The target was a transcriptional repressor from Oscillospiraceae, or possibly one domain of it. Its binding site ran across a largely helical surface bearing both charged and nonpolar side chains, and extended to the N-terminal segment and to neighbouring strands and loops.

The target sequence was: MKENYQTRQGALILKTLQTLAGPVTAEALCAILQEQKVSKATVYRHLERLTAAGQVRRFTPAEGAAACYQYTGDHHDCHLHPHMVCERCGRLFHLDCSQLQSLSEHIREHHGFIVDYKNTILYGVCAACAQKEAHP

The starting design was a helical minibinder of 93 residues: GEEDEELDRAYERMDEIYERLFEIARRFFRRIGINPELYSDFTYELLREIRRQLEREGVIIDEERALELLRRLLRENEPRWRRRSRRARRRAR

In silico complex, binder last:
């Protein structure tokens, strides 16, 4: 996912796409959402994210025409991608690790806890910063 | 909670960065004569490529790096965008 975290604006954009009867251009979607103070960058970011995740189909209806976007399905896929913050440089990363599902199941079954990974932040030191500290 | 507020603020900062990048891109499109009907498509392409490259670097957003990528992508895509823009004008007539 980047960005499995669902902001308030992201939820609004998704709901709007789900409500529309057919495909829309990005310009039309921006115009609809402008009344709710959603910026163009936010719309484009979510269109790209939803398209990459397979929840929205992007297509060009004719050569030279603007691309259209259409909601294709409800993906309740809860990818377990916590955010990581480097305490040295402040960069924000996500953890994309297949073992997170196994860890989540272990914690649930053996420790009785359901971790909300998409809202979890892991603090530490990124590899670049760790290398700088190891080889000053 | 407080963690949600931190993530919301981080994404707001990311969108502010992209707004600045998209304004630079729009000025470029205008300067090279791109059909305005294609601005959103080319903006989407830029965002996708910047996101993909930052993802390969393990970073969600970094303004300095995103600006570097933007400048490169604008230069690299200009010929293809001009061709698509010319075809769109012919089709519209």
């Amino acid at each position: 996912m980047k960005e499995n975290y669902q902001t308030r604006q992201g939820a609004l954009i998704l709901k709007t796409l789900q409500t529309l009867a057919g495909p829309v251009t990005a310009e039309a979607l921006c115009a609809i959402l402008q009344e709710q103070k959603v910026s163009k960058a936010t719309v484009y970011r979510h269109l790209e994210r939803l398209t990459a995740a397979g929840q929205v189909r992007r297509f060009t209806p004719a050569e030279g025409a603007a691309a259209c976007y259409q909601y294709t399905g409800d993906h309740h896929d809860c990818h377990l991608h916590p955010h990581m913050v480097c305490e040295r440089c402040g960069r924000l990363f996500h953890l994309d690790c297949s073992q997170l599902q196994s860890l989540s199941e272990h914690i649930r079954e053996h420790h009785g806890f359901i971790v909300d990974y998409k809202n979890t932040i892991l603090y530490g030191v990124c590899a670049a910063c760790a290398q700088k500290e190891a080889h000053p | 909670g407080e963690e949600d507020e931190e993530l919301d603020r981080a994404y707001e900062r990311m969108d502010e960065i992209y707004e600045r990048l998209f304004e630079i891109a729009r000025r470029f499109f205008r300067r090279i004569g791109i059909n305005p009907e294609l601005y959103s498509d080319f903006t989407y392409e830029l965002l996708r490529e910047i996101r993909r490259q930052l993802e390969r670097e393990g970073v969600i957003i970094d303004e300095e790096r995103a600006l570097e990528l933007l400048r490169r992508l604008l230069r690299e895509n200009e010929p293809r965008w001009r061709r698509r823009s010319r075809r769109a004008r012919r089709r519209a007539r």

All structures and binding outcomes described here were predicted by computation, and none was measured in an experiment.

In the starting model, binder helix 1 lay along target Y5, T7 and the stretch from S39 to R45. Helix 2 met target Y44, E48, R58, Y69 and the loop at A66 and A67, while helix 3 reached target E63 and G64. Both chains had a tyrosine at position 44. Each variant made one substitution in the best design so far, the incumbent, and the substitution was kept only if predicted binding improved.

Changing F to K at position 22, in helix 1, greatly weakened predicted binding. The phenylalanine had rested against target A41 and Y44, and with lysine the binder could not be placed reliably. A charged amine was probably a poor replacement beside a methyl group and an aromatic ring.

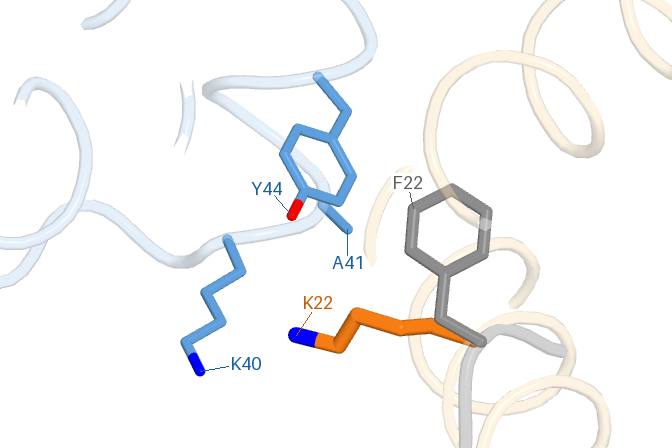
F to K at position 22, overlaid on the earlier pose, with the old side chain gray, the new one orange, and target K40, A41 and Y44 blue. Each close-up shows one of several predicted models, with close polar atoms joined by dashes; the discussion ignores those that don't recur across predictions.

After R to L at position 51, in helix 2, predicted binding was far worse than the incumbent's. The arginine had lain against target E48 and formed a salt bridge with it. Leucine had no charge to offer that carboxylate, which may explain why no dependable complex emerged.

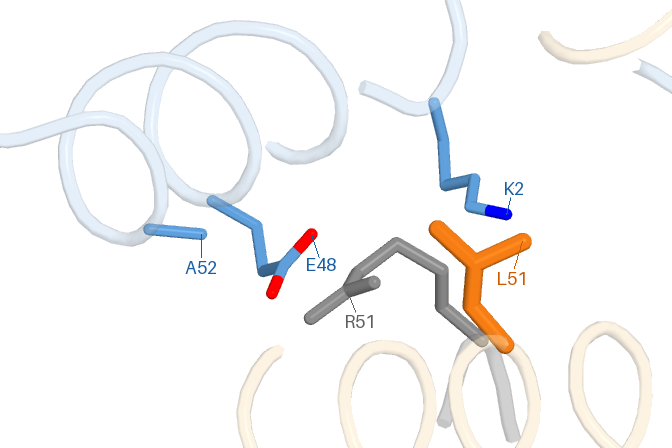
R to L at position 51, overlaid on the earlier pose, near target K2, E48 and A52.

According to the model, R to Y at position 51 decreased binding, though less severely. Again the binding mode was uncertain. Tyrosine's hydroxyl could in principle donate a hydrogen bond, but the neutral ring apparently could not replace the ion pair with target E48.

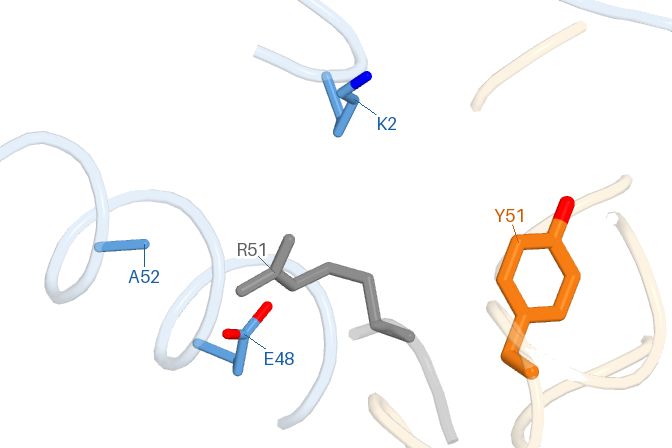
R to Y at position 51, overlaid on the earlier pose, near target K2, E48 and A52.

The substitution F to L at position 22 improved predicted binding. Where phenylalanine had touched target A41 and Y44, leucine sat against K40 and A41, and the binder shifted. Binder Y11 moved from target T7 to R45, and binder D15 gained packing with target A41 and R45. Binder M14 left that arginine, and binder D4 lost a backbone hydrogen bond to target Y5. A smaller side chain that was still nonpolar may have let helix 1 settle more favorably. This variant became the incumbent.

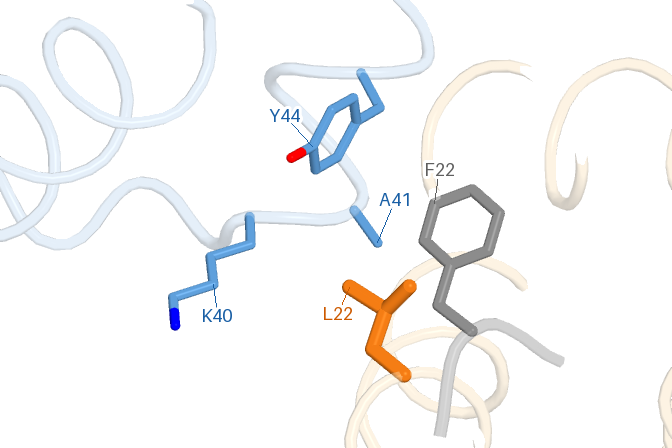
F to L at position 22, with target K40, A41 and Y44.

With L to S at position 38, in helix 2, computed binding fell far below that of the new incumbent. The leucine had only grazed target G64 and A65, yet the serine variant had no trustworthy placement. Such light contact did not explain the loss, although leucine may have supported the binder's own fold.

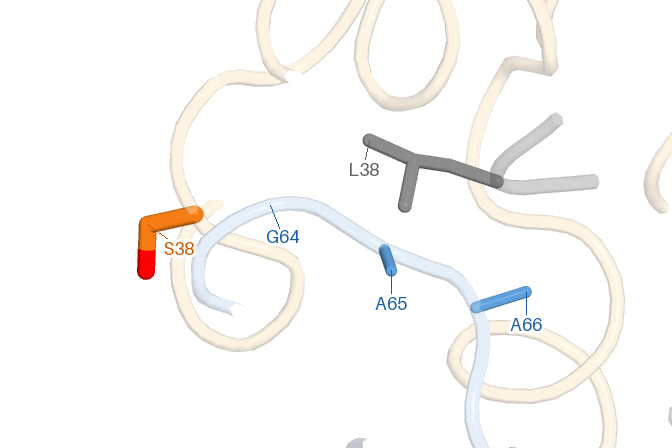
L to S at position 38, overlaid on the earlier pose, near target G64, A65 and A66.

In the model, E to A at position 37 left binding essentially unaffected. At this helix 2 position, glutamate and alanine both merely brushed target A66, suggesting that the carboxylate added little. The incumbent kept E37.

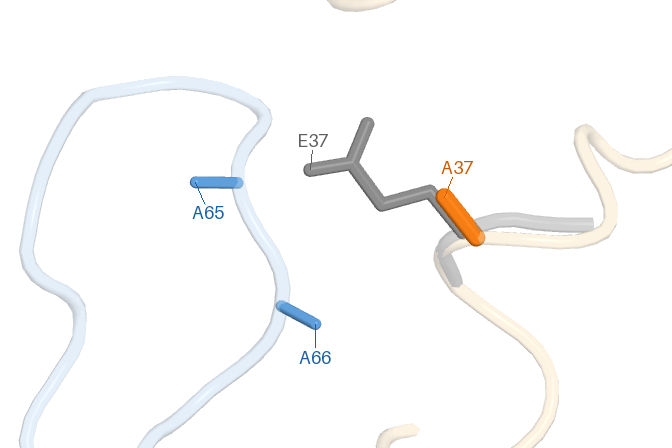
E to A at position 37, with target A65 and A66.

Changing R to F at position 51 sharply weakened predicted binding. In the incumbent, the arginine lay against target R45 while pairing with target E48. Phenylalanine offered a flat surface but neither a charge nor a hydrogen bond donor, a likely reason that the variant found no convincing position on the target.

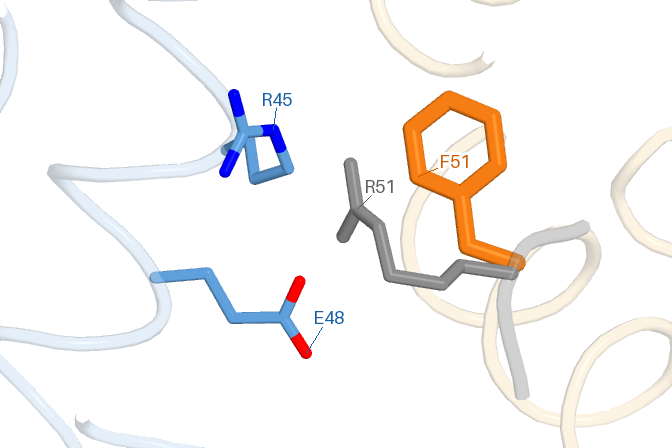
R to F at position 51, overlaid on the earlier pose, near target R45 and E48.

Modelled binding after E to D at position 37 was worse than the incumbent's. The shorter acid gave up the light touch on target A66, and the binder moved. Binder Y11 slid from target R45 back to T7, while binder M14 and Y18 came against that arginine. Binder D15 lost its packing with target A41 and its hydrogen bond to T42. Since alanine had been tolerated, the cause may have been aspartate's lower helix propensity rather than its shorter reach.

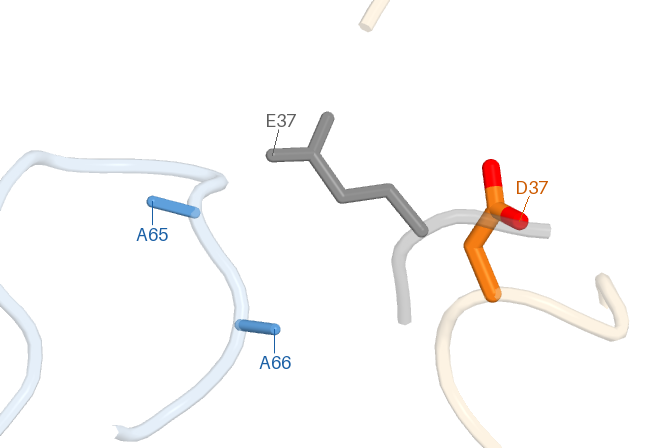
E to D at position 37, with target A65 and A66.

The model indicated that R to W at position 51 greatly decreased binding. Tryptophan spread across target Y44, R45 and E48, but the salt bridge was gone. Binder D15 also lost packing with target R45, and binder Y44 with target L47 and Y69. The broad ring seemed unable to compensate for the missing charge, and may have crowded its neighbours.

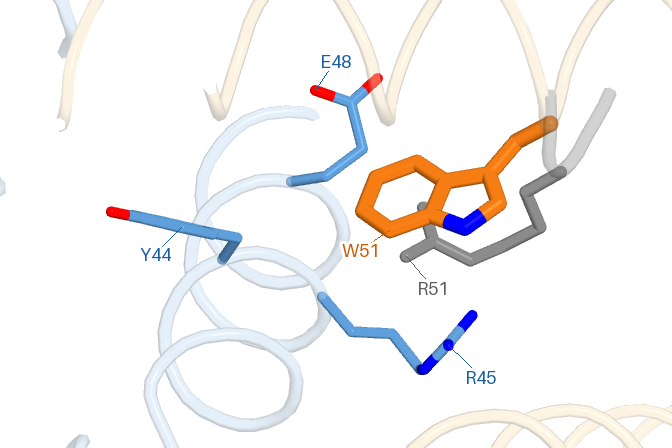
R to W at position 51, with target Y44, R45 and E48.

The substitution D to E at position 8, in helix 1, strengthened predicted binding. Aspartate had scarcely reached target Y5 and T7, whereas glutamate lay against T7 and formed salt bridges with target R45 and R49. One extra methylene plausibly brought the same charge within range of both arginines. Elsewhere, binder L47 gained contact with target A41, binder L22 left target K40 and A41, and binder D41 lost a salt bridge to target R58. The incumbent now carried both L22 and E8.

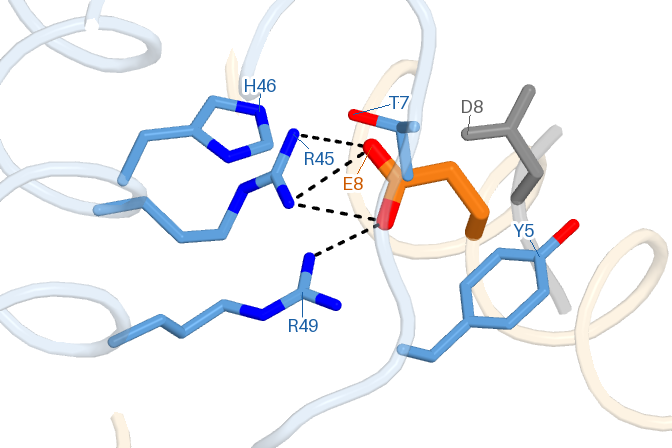
D to E at position 8, with target Y5, T7, R45, H46 and R49.

After D to Q at position 41, in helix 2, binding was predicted to be much poorer than the incumbent's. Aspartate had nestled against target A66 and A67 and hydrogen-bonded to the A67 backbone. Glutamine bonded to target R58 instead, and the pose changed. Binder E8 gained a hydrogen bond to target Y5 but lost both salt bridges. A short carboxylate appeared better suited to holding the loop than a longer, neutral amide.

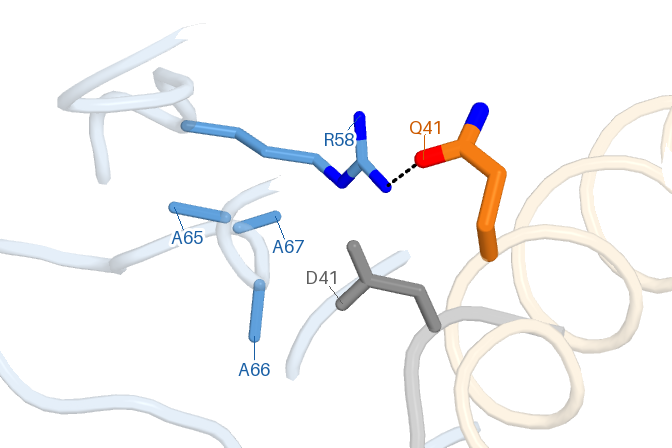
D to Q at position 41, with target R58, A65, A66 and A67.

According to the model, D to L at position 41 also decreased binding steeply, leaving no well-defined complex. Leucine branched at the same carbon as aspartate, but its side chain could not hydrogen-bond to the backbone of target A67. Despite its alanines, this loop seemed to call for a polar partner here.

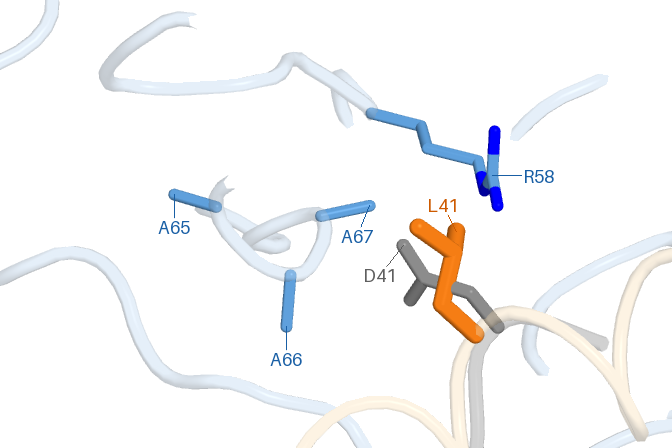
D to L at position 41, overlaid on the earlier pose, near target R58, A65, A66 and A67.

Changing E to Y at position 8 severely weakened computed binding. The contact with target T7 and the salt bridges to R45 and R49 gave way to a glancing touch on target R8. As the binder shifted, its Y11 moved from target R45 to Y5, and its M14 and Y18 met R45. This new packing apparently could not make up for the lost ion pairs.

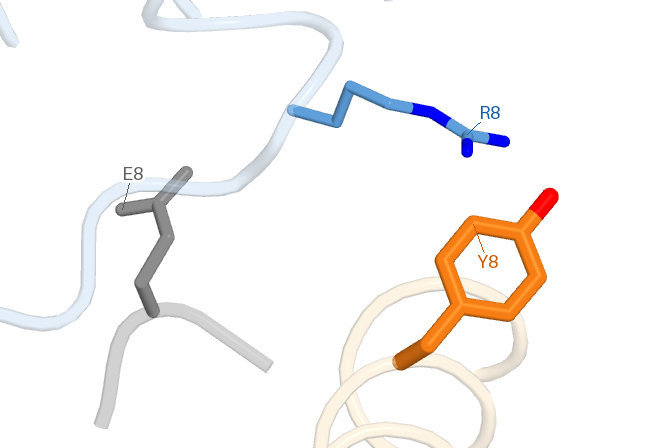
E to Y at position 8, with the old binder overlaid on the new pose, near target R8.

With R to I at position 51, predicted binding was far below the incumbent's. The arginine's contacts with target R45 and E48 had no clear successor, because the variant could not be positioned with any certainty. As with the other replacements here, loss of the positive charge was the simplest explanation, and isoleucine's branching near the backbone may also have disfavored the helix.

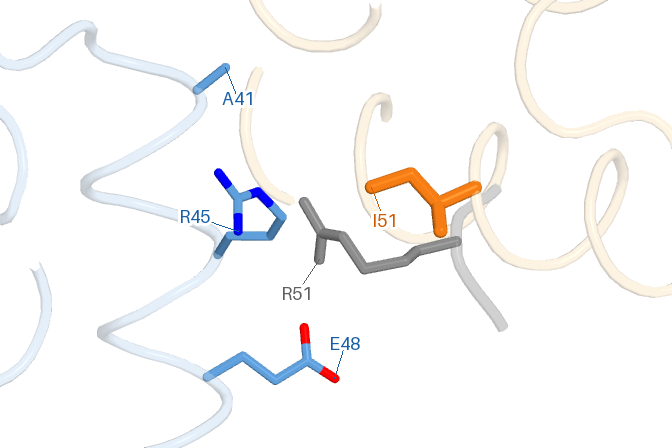
R to I at position 51, with target A41, R45 and E48.

In the model, Y to V at position 44 of the binder decreased binding. From helix 2, the tyrosine had spanned target Y44, L47, E48, R58 and Y69, of which valine retained only Y44 and E48. The binder shifted, and although its E5 gained a salt bridge to target R8, its E8 lost those to target R45 and R49. Valine was probably too small to reach from the target's helix across to its strands.

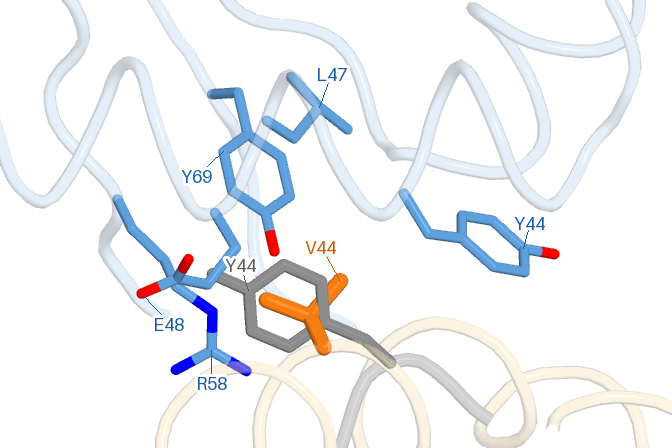
Y to V at binder position 44, with target Y44, L47, E48, R58 and Y69.

The substitution E to K at position 8 weakened predicted binding. Lysine leaned on target Y5, and the salt bridges to target R45 and R49 disappeared. In the altered pose, binder L7 and Y11 also gathered at target Y5, while binder D15 left target A41. Reversing the charge cost less than tyrosine had, so charge alone did not set the size of the loss, but both results pointed to the value of an acid here.

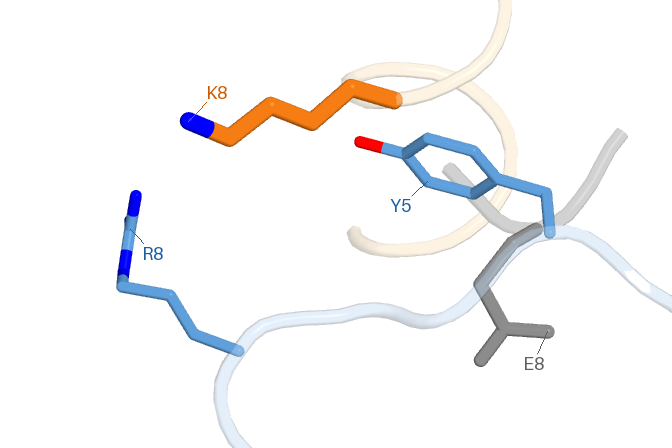
E to K at position 8, with the old binder overlaid on the new pose, near target Y5 and R8.

After L to Q at position 47, in helix 2, predicted binding was better than the incumbent's. Glutamine preserved leucine's packing against target A41 and Y44 and added a hydrogen bond to the A41 backbone. Binder L22 came against target Y44 and binder R87 against target E63, while binder Y44 lost target L47 and binder R51 lost target R45. The amide probably helped by satisfying a backbone group while filling much the same space. Q47 joined L22 and E8 in the incumbent.

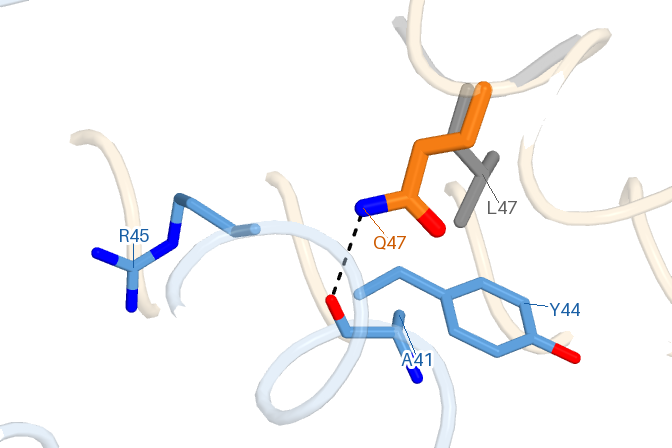
L to Q at position 47, with target A41, Y44 and R45.

The model indicated that E to Y at position 37 drastically decreased binding. Glutamate had only skimmed target A66, but with tyrosine no credible bound arrangement was found. The contacts offered no clear cause, though a bulky ring may have been hard to fit beside the target loop.

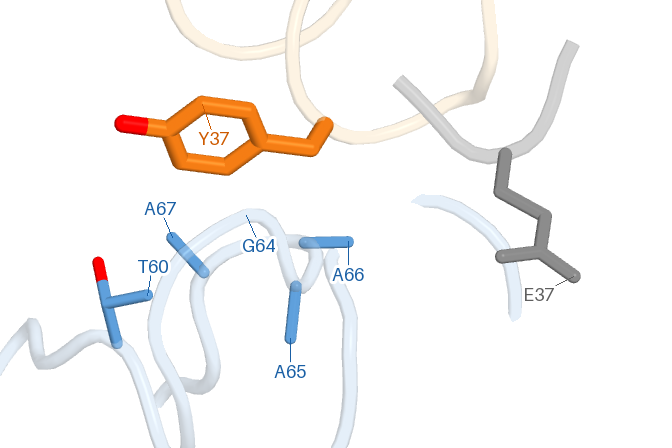
E to Y at position 37, overlaid on the earlier pose, near target T60 and G64 to A67.

Changing D to E at position 15, in helix 1, weakened predicted binding. Glutamate kept the hydrogen bond to target T42 and the salt bridge to R45, but lost aspartate's close packing against A41, T42 and R45. Binder E8 also lost its contact with target T7 and its bridge to R45, while binder R26 and S40 gained polar contacts with target E27. The lengthening that had helped at position 8 seemed to spoil a fit that was already snug.

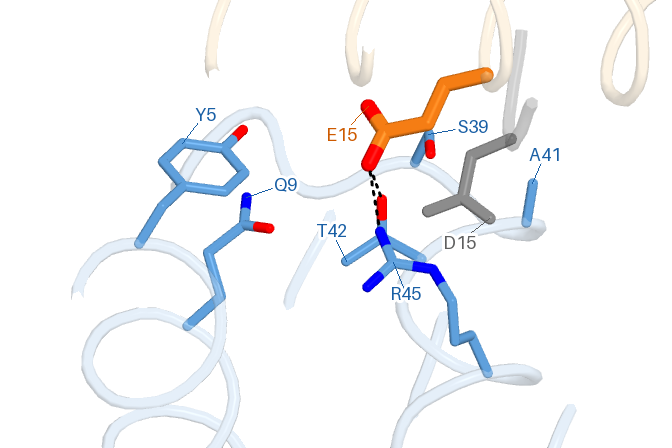
D to E at position 15, with target S39, A41, T42 and R45.

The best design overall therefore combined D to E at position 8, F to L at position 22 and L to Q at position 47. It was predicted to bind far better than the starting design, and its interface was modelled with confidence.

Its sequence was: GEEDEELERAYERMDEIYERLLEIARRFFRRIGINPELYSDFTYELQREIRRQLEREGVIIDEERALELLRRLLRENEPRWRRRSRRARRRAR

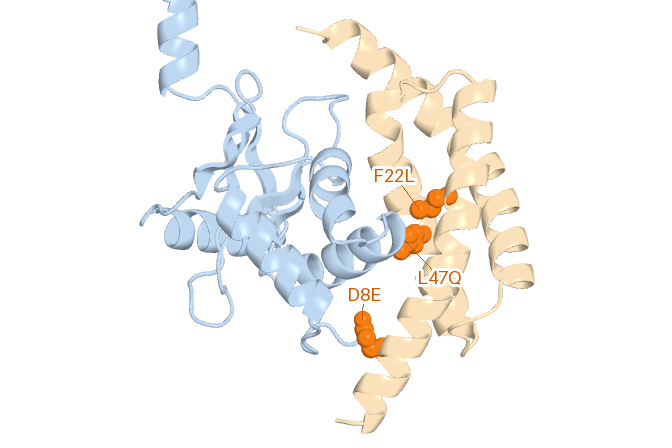
The final complex, with the target pale blue, the binder pale orange, and the side chains changed from the start as orange spheres.

Taken together, the predictions favored acids of well-matched length on binder helix 1: glutamate at position 8 to reach target R45 and R49, and aspartate at position 15 to fit against target A41, T42 and R45. Near target A41 and Y44, they favored a nonpolar leucine at position 22 and a glutamine at position 47 that could both pack and hydrogen-bond. Elsewhere on helix 2, they preferred aspartate at position 41 for the target's loop backbone, a broad tyrosine at position 44, and arginine at position 51 opposite target E48.

The predictions argued against aliphatic or aromatic replacements at binder position 51, giving up the acid at 8 or 41, lengthening it at 15, lysine at 22, and a small side chain at 44. They also called for care at the rim of the interface, where leucine was strongly preferred to serine at position 38, and position 37 tolerated alanine but neither aspartate nor tyrosine.